# Reshaping a nanobody against an HPr family phosphocarrier protein

The target is an HPr family phosphocarrier protein from a Xanthomonadales bacterium.

Target sequence: MPSKRVTIRNEFGLHARPATKLVECANRFDCEVRLSNGRRTVDGKSIMALLTLAAAPGMEVLLETHGNDEQRALEELESLIASGFGDPDP

Starting nanobody, numbered sequentially rather than by an antibody scheme: QVQLVESGGGLVQPGGSLRLSCVASGFTVSTYSMNWFRQAPGKEREFVAGVIDLLGSTYYADSVKGRFTVSRDDAKNTVYLQMNSLKPEDTGVYYCKRNSALDFTSLWGQGTQVTVSS

This is the structural model for those sequences.
């Protein structure tokens, strides 16, 4: 299960707008997508789940993928998070 | 019992249209992200279109933007894929997929065949 530690850079953290972009990206891939903040692990394919993570600006989360598209998903999601979610649908 | 049943596939000429349906049983579609994938012979499954849980916003693969529309009818617990301006490269088995929100498990339908041929 490939994984990467990524930092949430957005001014207001992982709120509804960036969480929506993450869900859209994650749902393009045939694999599980997990985000962890050390206390809880949530499904990156659900807006409800992501919002419960409450990732603040500067918070590091562990991104994990498992399944058919796991490596492509990890790379695309890492890139999305690193870009700050600010751009229109990358 | 939890299941997804696709229907509406068939044989159509290039430029034609089809509407696929995905009827869900045993759960409420609006609480999950619901997606369409397709698989052509000899190729891997690829994402086509999706609708996000609760929000209902839609998103598409680049190859189908402007031609396909996904929608969700919460009253009928059904997801639709309207496919217009069909091309031979759209040929394949179309699968409805529920992405897990709570337990990381996925649910797939058995698929419906779409064939675009002149």
């Amino acid at each position: 299960m490939p994984s990467k530690r990524v930092t949430i850079r957005n001014e207001f953290g992982l709120h509804a707008r960036p969480a929506t972009k993450l869900v859209e990206c994650a749902n393009r891939f045939d694999c599980e997508v997990r985000l962890s903040n050390g206390r809880r692990t949530v499904d990156g394919k659900s807006i409800m789940a992501l919002l419960t993570l409450a990732a603040a600006p500067g918070m590091e989360v562990l991104l994990e993928t498992h399944g058919n598209d796991e490596q492509r998903a990890l790379e695309e999601l890492e890139s999305l998070i690193a870009s700050g979610f600010g751009d229109p649908d990358p | 019992q939890v299941q997804l049943v696709e229907s509406g596939g068939g044989l159509v000429q290039p430029g034609g249209s089809l509407r696929l349906s995905c009827v869900a049983s045993g759960f409420t579609v609006s609480t999950y992200s619901m997606n369409w994938f397709r698989q052509a012979p000899g190729k891997e499954r690829e994402f086509v279109a999706g609708v996000i849980d609760l929000l209902g916003s839609t998103y598409y693969a680049d190859s189908v933007k402007g031609r396909f529309t996904v929608s969700r009818d919460d009253a009928k617990n059904t997801v639709y894929l309207q496919m217009n301006s069909l091309k031979p490269e759209d040929t394949g088995v179309y699968y409805c997929k529920r992405n897990s929100a709570l337990d990381f498990t996925s649910l797939w339908g058995q698929g419906t065949q779409v064939t675009v041929s002149s």

All structures and effects on binding described here are computed, not measured.

## CDR3 and CDR2 around target N27 and I47

The first variant carries N99R in the binder's CDR3, where the asparagine hydrogen-bonds to target N27 and rests against target K45. Incorporating N99R is predicted to reduce affinity sharply. No reliable pose emerges, so the reason is an inference: arginine is probably too long for this spot, and it brings a positive charge toward the target's lysine. The starting design remains the parent.

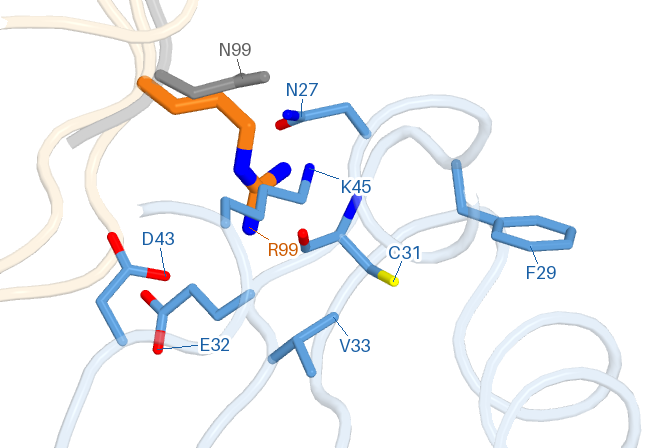
N99R laid onto the parent's pose, with the old side chain gray, the new one orange and target residues, including N27, D43 and K45, blue. These views use one predicted model apiece and draw its polar contacts as dashes; only those that persist from model to model count as bonds in the text.

Next come L54W and Y59D in CDR2, together with N99F. In the parent, L54 touches target M48, Y59 lies against target E24 and N27, and both Y59 and N99 hydrogen-bond to that N27. If these substitutions are made, the binder is expected to bind far worse. The complex cannot be modelled with confidence. The new rings may crowd the interface and the aspartate may repel target E24, but their effects cannot be separated.

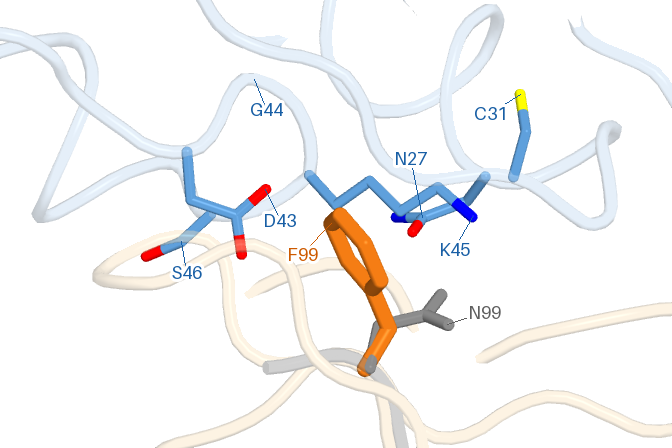
N99F superimposed on the parent's pose, near target N27, D43 and K45.

I52G removes a CDR2 side chain that sits against target V23, E24 and I47, all helical residues. In the predictions, it appears to compromise binding severely. There is no dependable structure to inspect, but glycine may loosen the loop, and it leaves no side chain to meet target I47.

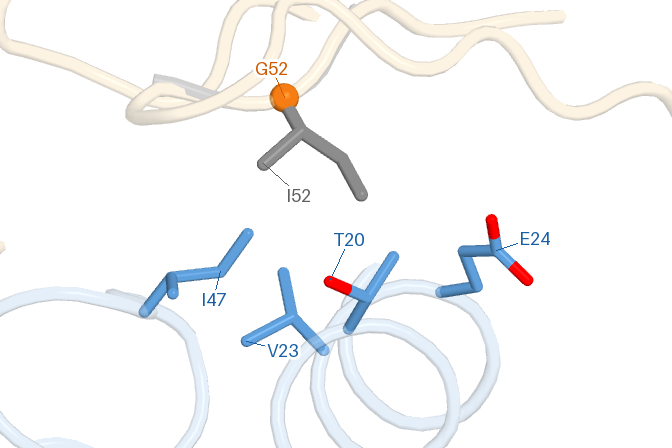
I52G beside target V23, E24 and I47.

Another variant combines S33E in CDR1 with D53E and Y59G. Binder S33 hydrogen-bonds to the backbone of target K45, binder D53 to target S46 and the backbone of target I47, and binder Y59 covers target E24 and N27. The combination seems to diminish predicted affinity greatly, and the binding mode becomes uncertain. Bonds to a backbone demand a close approach, so the longer glutamates may overshoot, though losing the tyrosine ring could matter as much.

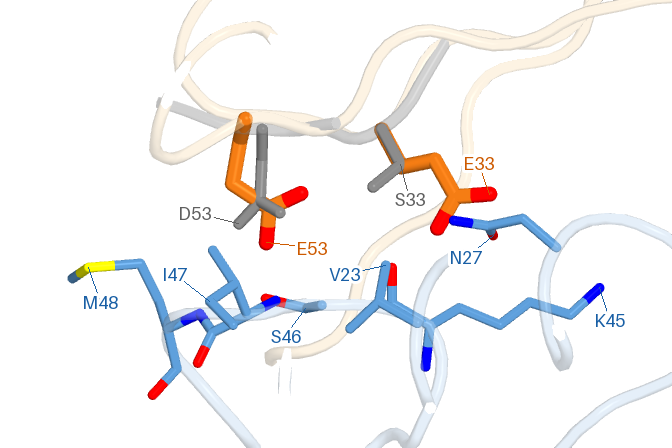
S33E and D53E overlaid on the parent's pose, with target K45, S46 and I47.

N35H, I52Y and Y59W each install a larger ring-bearing residue. N35, in CDR1, only grazes target N27, while I52 and Y59 lean on the helix carrying target E24. Incorporating all three is predicted to lower affinity by a wide margin. No convincing placement is found, perhaps because the added bulk holds the binder off that helix.

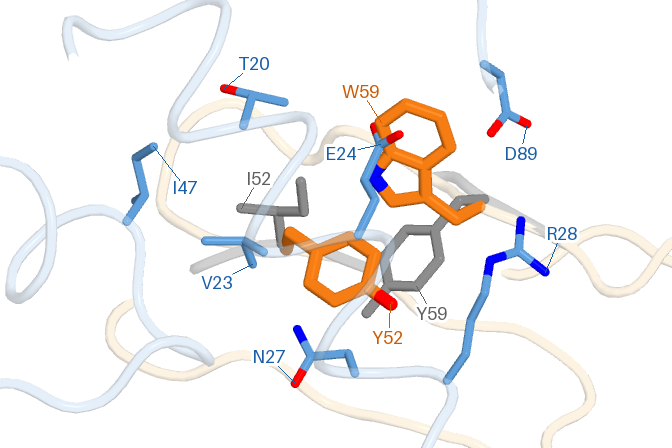
I52Y and Y59W laid onto the parent's pose, near target V23, E24, N27 and I47.

S57K in CDR2 comes with N99L and A101L in CDR3. Binder S57 brushes target T20, A101 skims target D43 and S46, and N99 has its bond to target N27. With these changes, the binder is expected to bind much more weakly, and its position is unresolved. Leucine cannot replace the asparagine's hydrogen bond, but the other two enlargements may also contribute.

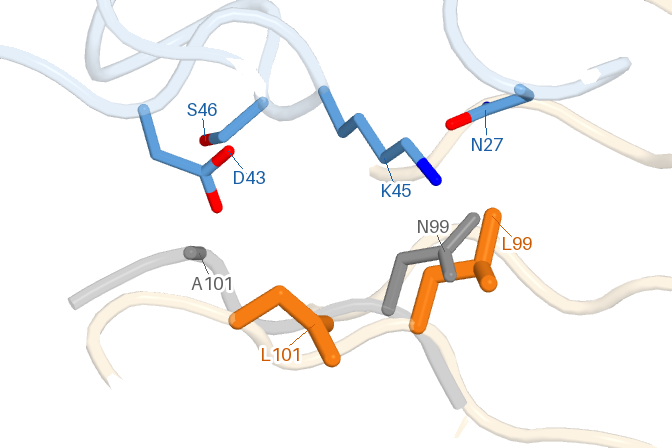
N99L and A101L with target N27, D43, K45 and S46.

N99S shortens the polar side chain that meets target N27 and K45. By the calculations, it appears to boost binding greatly. Serine keeps both the bond to target N27 and the contact with target K45. Around it, binder N35 gains a hydrogen bond to target N27, while binder Y59 loses its own. The smaller residue plausibly lets the target's asparagine settle into a better arrangement of partners. This variant becomes the parent.

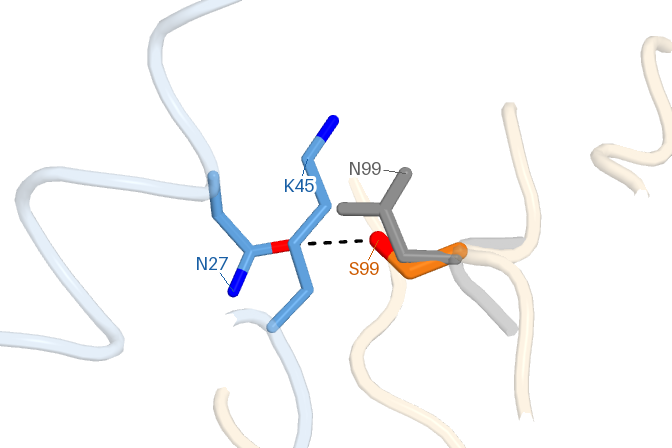
N99S next to target N27 and K45.

On that background, I52S puts a small polar residue where isoleucine touches target V23, E24 and I47. It seems to enhance computed affinity. The serine retains only the contact with target I47, but its neighbours do more: S33 now hydrogen-bonds to target N27, S57 bonds to target E24, and L54 reaches target I47. Trimming the side chain may let the loops sit closer without making CDR2 as flexible as glycine would, although glycine was tried on a different parent. I52S is carried forward with N99S.

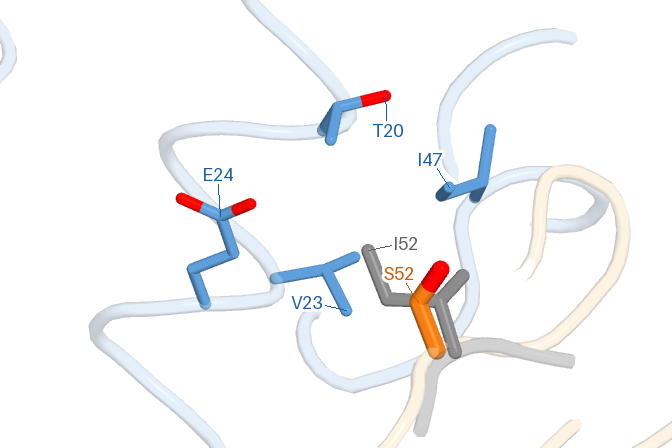
I52S among target T20, V23, E24 and I47.

## The loops facing target K45 and the E24 helix

S33Y replaces the CDR1 serine that now bridges target N27 and the backbone of target K45. Incorporating it is predicted to cut affinity drastically, and no trustworthy pose results. Tyrosine also has a hydroxyl, but carries it at the far end of a ring, probably well beyond where those bonds can form.

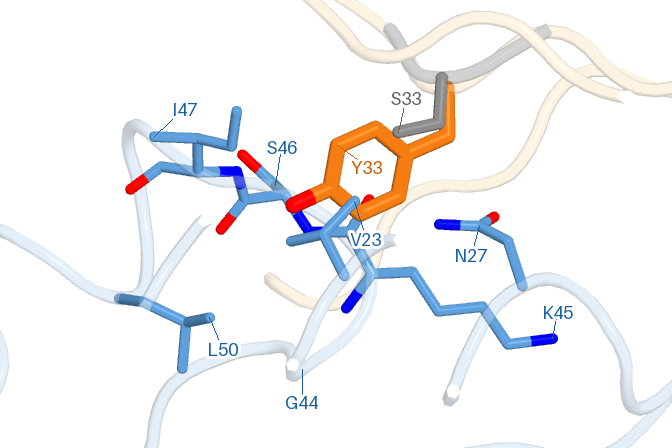
S33Y superimposed on the parent's pose, near target N27, K45 and I47.

S99R puts arginine in place of the serine that contacts target N27 and K45. If it is made, the binder is expected to bind far worse. As with N99R, the modelling settles on no clear complex. The same result on two backgrounds suggests that arginine's length or charge is at odds with the site itself.

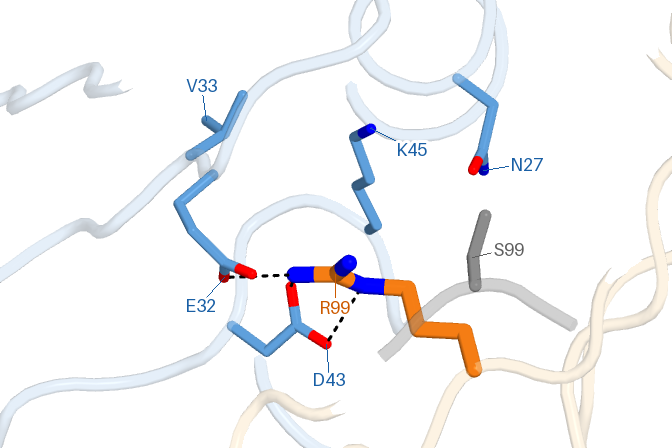
S99R with target N27, D43 and K45.

S52Y places an aromatic ring where the binder's serine touches target I47. In the predictions, it appears to compromise binding heavily. The new contacts cannot be read reliably, but the ring would plausibly undo the close approach that serine allows. This also makes tyrosine a reasonable suspect in the earlier combination containing I52Y.

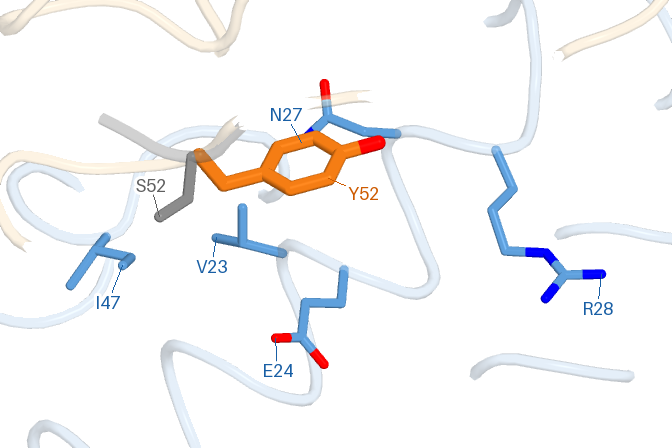
S52Y overlaid on the parent's pose, beside target V23, E24, N27 and I47.

Y59R exchanges the CDR2 ring lying over target E24 and N27 for a flexible, positive side chain. It seems to diminish modelled affinity greatly. One could imagine a salt bridge to target E24, but no credible pose supports one. The flat ring is probably useful even without its original hydrogen bond, and nearby target R28 may repel an arginine.

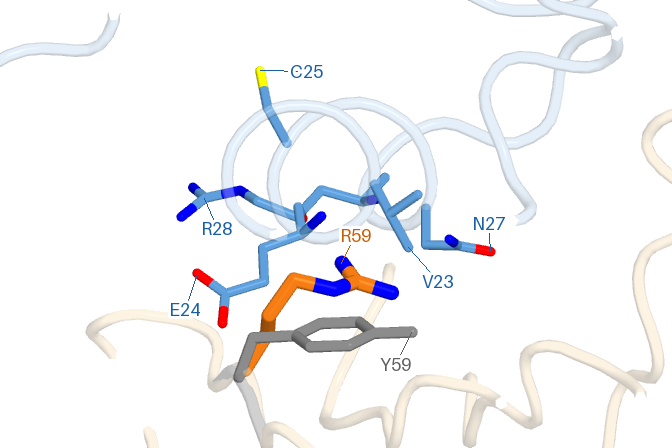
Y59R laid onto the parent's pose, with target E24, N27 and R28.

The next variant joins S52D, S99T and F104I. In the parent, S52 touches target I47, S99 meets target N27 and K45, and F104 in CDR3 lies across the target's strand residues R34, V42 and D43. Incorporating the set is predicted to reduce affinity steeply, and the geometry is left undetermined. A charge beside a hydrophobic residue, a branch in a tight space and the loss of a ring are all possible causes, and none is tested alone.

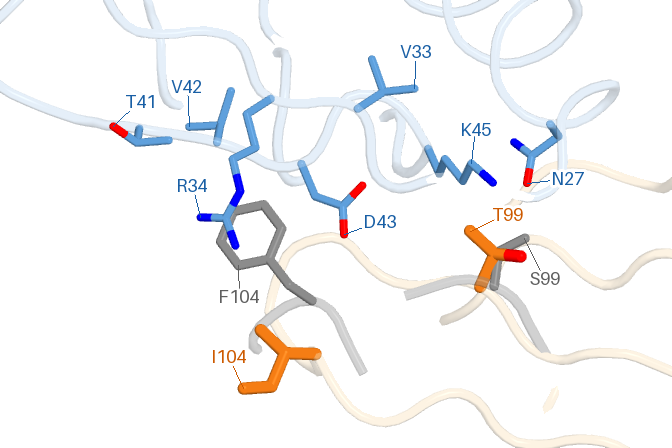
F104I and S99T superimposed on the parent's pose, near target N27, R34, V42, D43 and K45.

S33H offers a smaller ring than tyrosine in place of the serine bonded to target N27 and the target's K45 backbone. With histidine here, the binder is expected to bind much worse, and it cannot be placed with any assurance. Histidine can both donate and accept hydrogen bonds, so size is the likelier problem, in keeping with the tyrosine and glutamate variants.

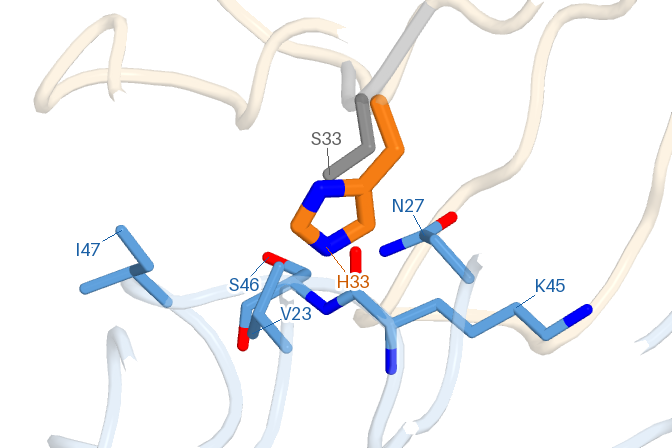
S33H overlaid on the parent's pose, beside target N27, K45 and S46.

## The CDR2 tip and the strand side of CDR3

L55Q makes a polar residue of the CDR2 leucine that leans on target I47. By the calculations, it appears to be roughly neutral for binding. Glutamine makes only glancing contact with target T20 and I47, so the leucine's packing probably adds little, perhaps because binder S52 and L54 also cover that isoleucine. The parent keeps its leucine.

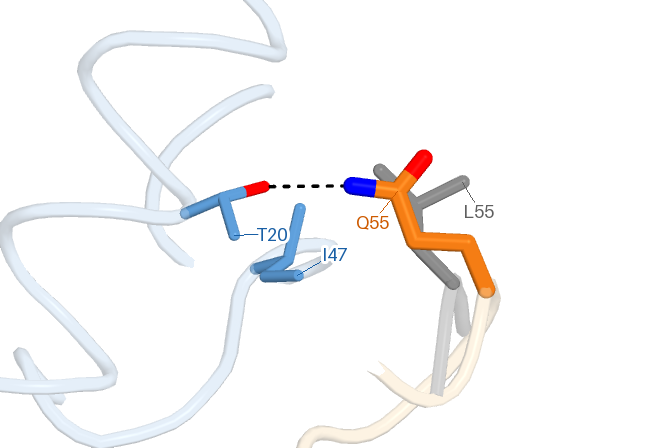
L55Q near target T20 and I47.

A101G, D103P and F104N together alter a stretch of CDR3. The backbone of binder A101 hydrogen-bonds to target D43, D103 has no persistent partner on the target, and F104 covers target R34, V42 and D43. The trio seems to enhance predicted affinity.

Binder G101 keeps the bond to target D43 and adds a backbone-to-backbone hydrogen bond with target V33, in a strand. Binder P103 rests on target E32, and although N104 makes no lasting contact, its neighbour L102 takes up packing against target R34 and D43. Elsewhere, binder N35 gains a bond to the backbone of target N27, and S99 loses touch with target K45. Glycine's freedom and proline's rigidity may together shape the loop to fit the strand, but no single substitution can be credited. All three pass into the new parent.

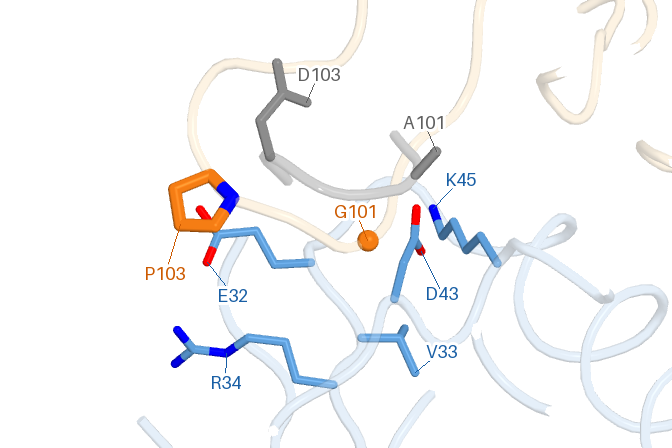
A101G and D103P, with the old binder laid onto the new pose, beside target E32, V33, R34 and D43.

S99L swaps the serine hydrogen-bonded to target N27 for a larger, nonpolar residue. Incorporating it is predicted to reduce affinity. Leucine still touches target N27 but cannot bond to it, and binder N35 loses a hydrogen bond and its packing with the same residue. Binder Y59 regains its bond there, and binder K97 is no longer close to the like charge of target K45, yet these apparently do not make up for the disturbed polar network. Serine stays.

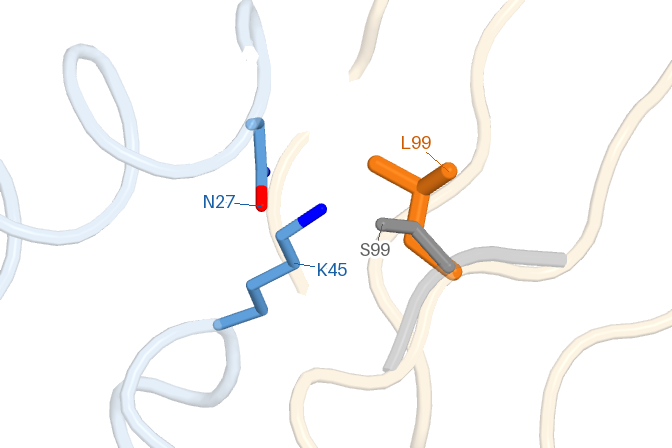
S99L next to target N27 and K45.

L55E introduces a negative charge where the binder's leucine contacts target I47. If it is made, the binder is expected to bind about equally well. The glutamate finds no stable partner on the target, which, like the glutamine result, suggests a tolerant position on the rim of the interface. The parent is unchanged.

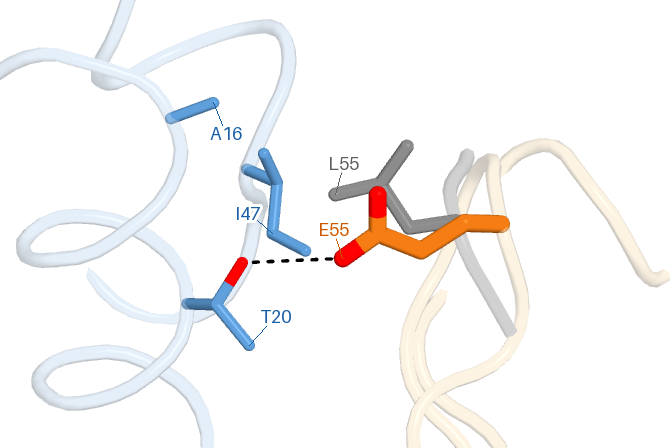
L55E with target A16, T20 and I47.

S99H puts a polar ring in place of the serine that bonds to target N27. In the predictions, it appears to compromise binding severely. Histidine hydrogen-bonds to target D43 instead and lies against target D43 and K45, while binder S57 gains packing with target E24. However, binder S100 loses its own bond to target D43, and N35 loses both its packing with target N27 and its bond to that residue's backbone. The ring probably makes its contacts by displacing more valuable ones.

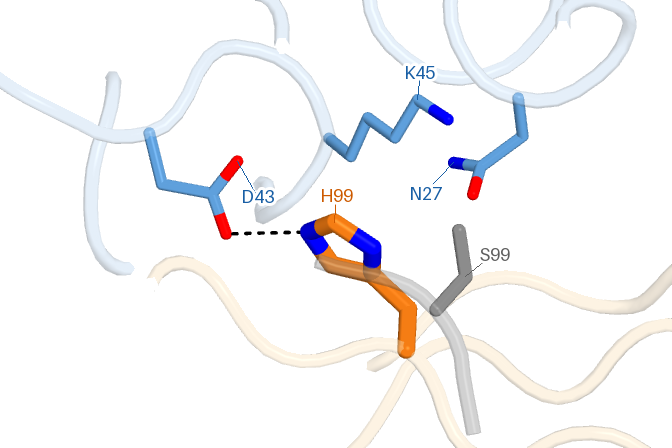
S99H among target N27, D43 and K45.

## The interface as a whole

The best design carries I52S, N99S, A101G, D103P and F104N. It is predicted to bind far better than the starting nanobody, and its interface is modelled with confidence.

Final sequence: QVQLVESGGGLVQPGGSLRLSCVASGFTVSTYSMNWFRQAPGKEREFVAGVSDLLGSTYYADSVKGRFTVSRDDAKNTVYLQMNSLKPEDTGVYYCKRSSGLPNTSLWGQGTQVTVSS

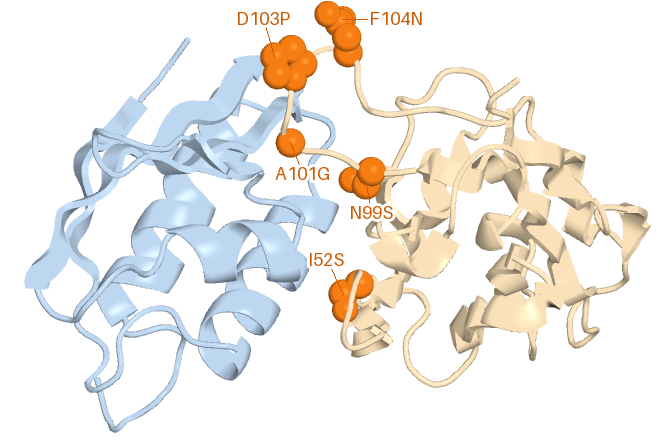
The final complex, with the target pale blue, the binder pale orange and the side chains that differ from the start as orange spheres.

The predictions favor a compact polar setting for target N27, supplied by binder S33, N35 and S99 and flanked by the rings of binder F47 and Y59. In CDR2, they favor serine at position 52 beside target I47. The best design also retains D53 bonded to target S46 and the adjoining backbone, L54 against target I47 and M48, S57 bonded to target E24, and a CDR3 salt bridge from K97 to target D30, though none of these is tested alone. Along the target's strands, the preferred CDR3 has G101, P103 and N104 as a set, with backbone bonds to target V33 and D43 and packing from binder L102 and P103.

What the predictions disfavor most consistently is bulk at binder positions 33, 52 and 99, even when the larger residue can hydrogen-bond. They also argue against glycine at 52 and against trading the tyrosine at 59 for arginine. Binder position 55 offers latitude, accepting leucine, glutamine or glutamate with little change in predicted binding.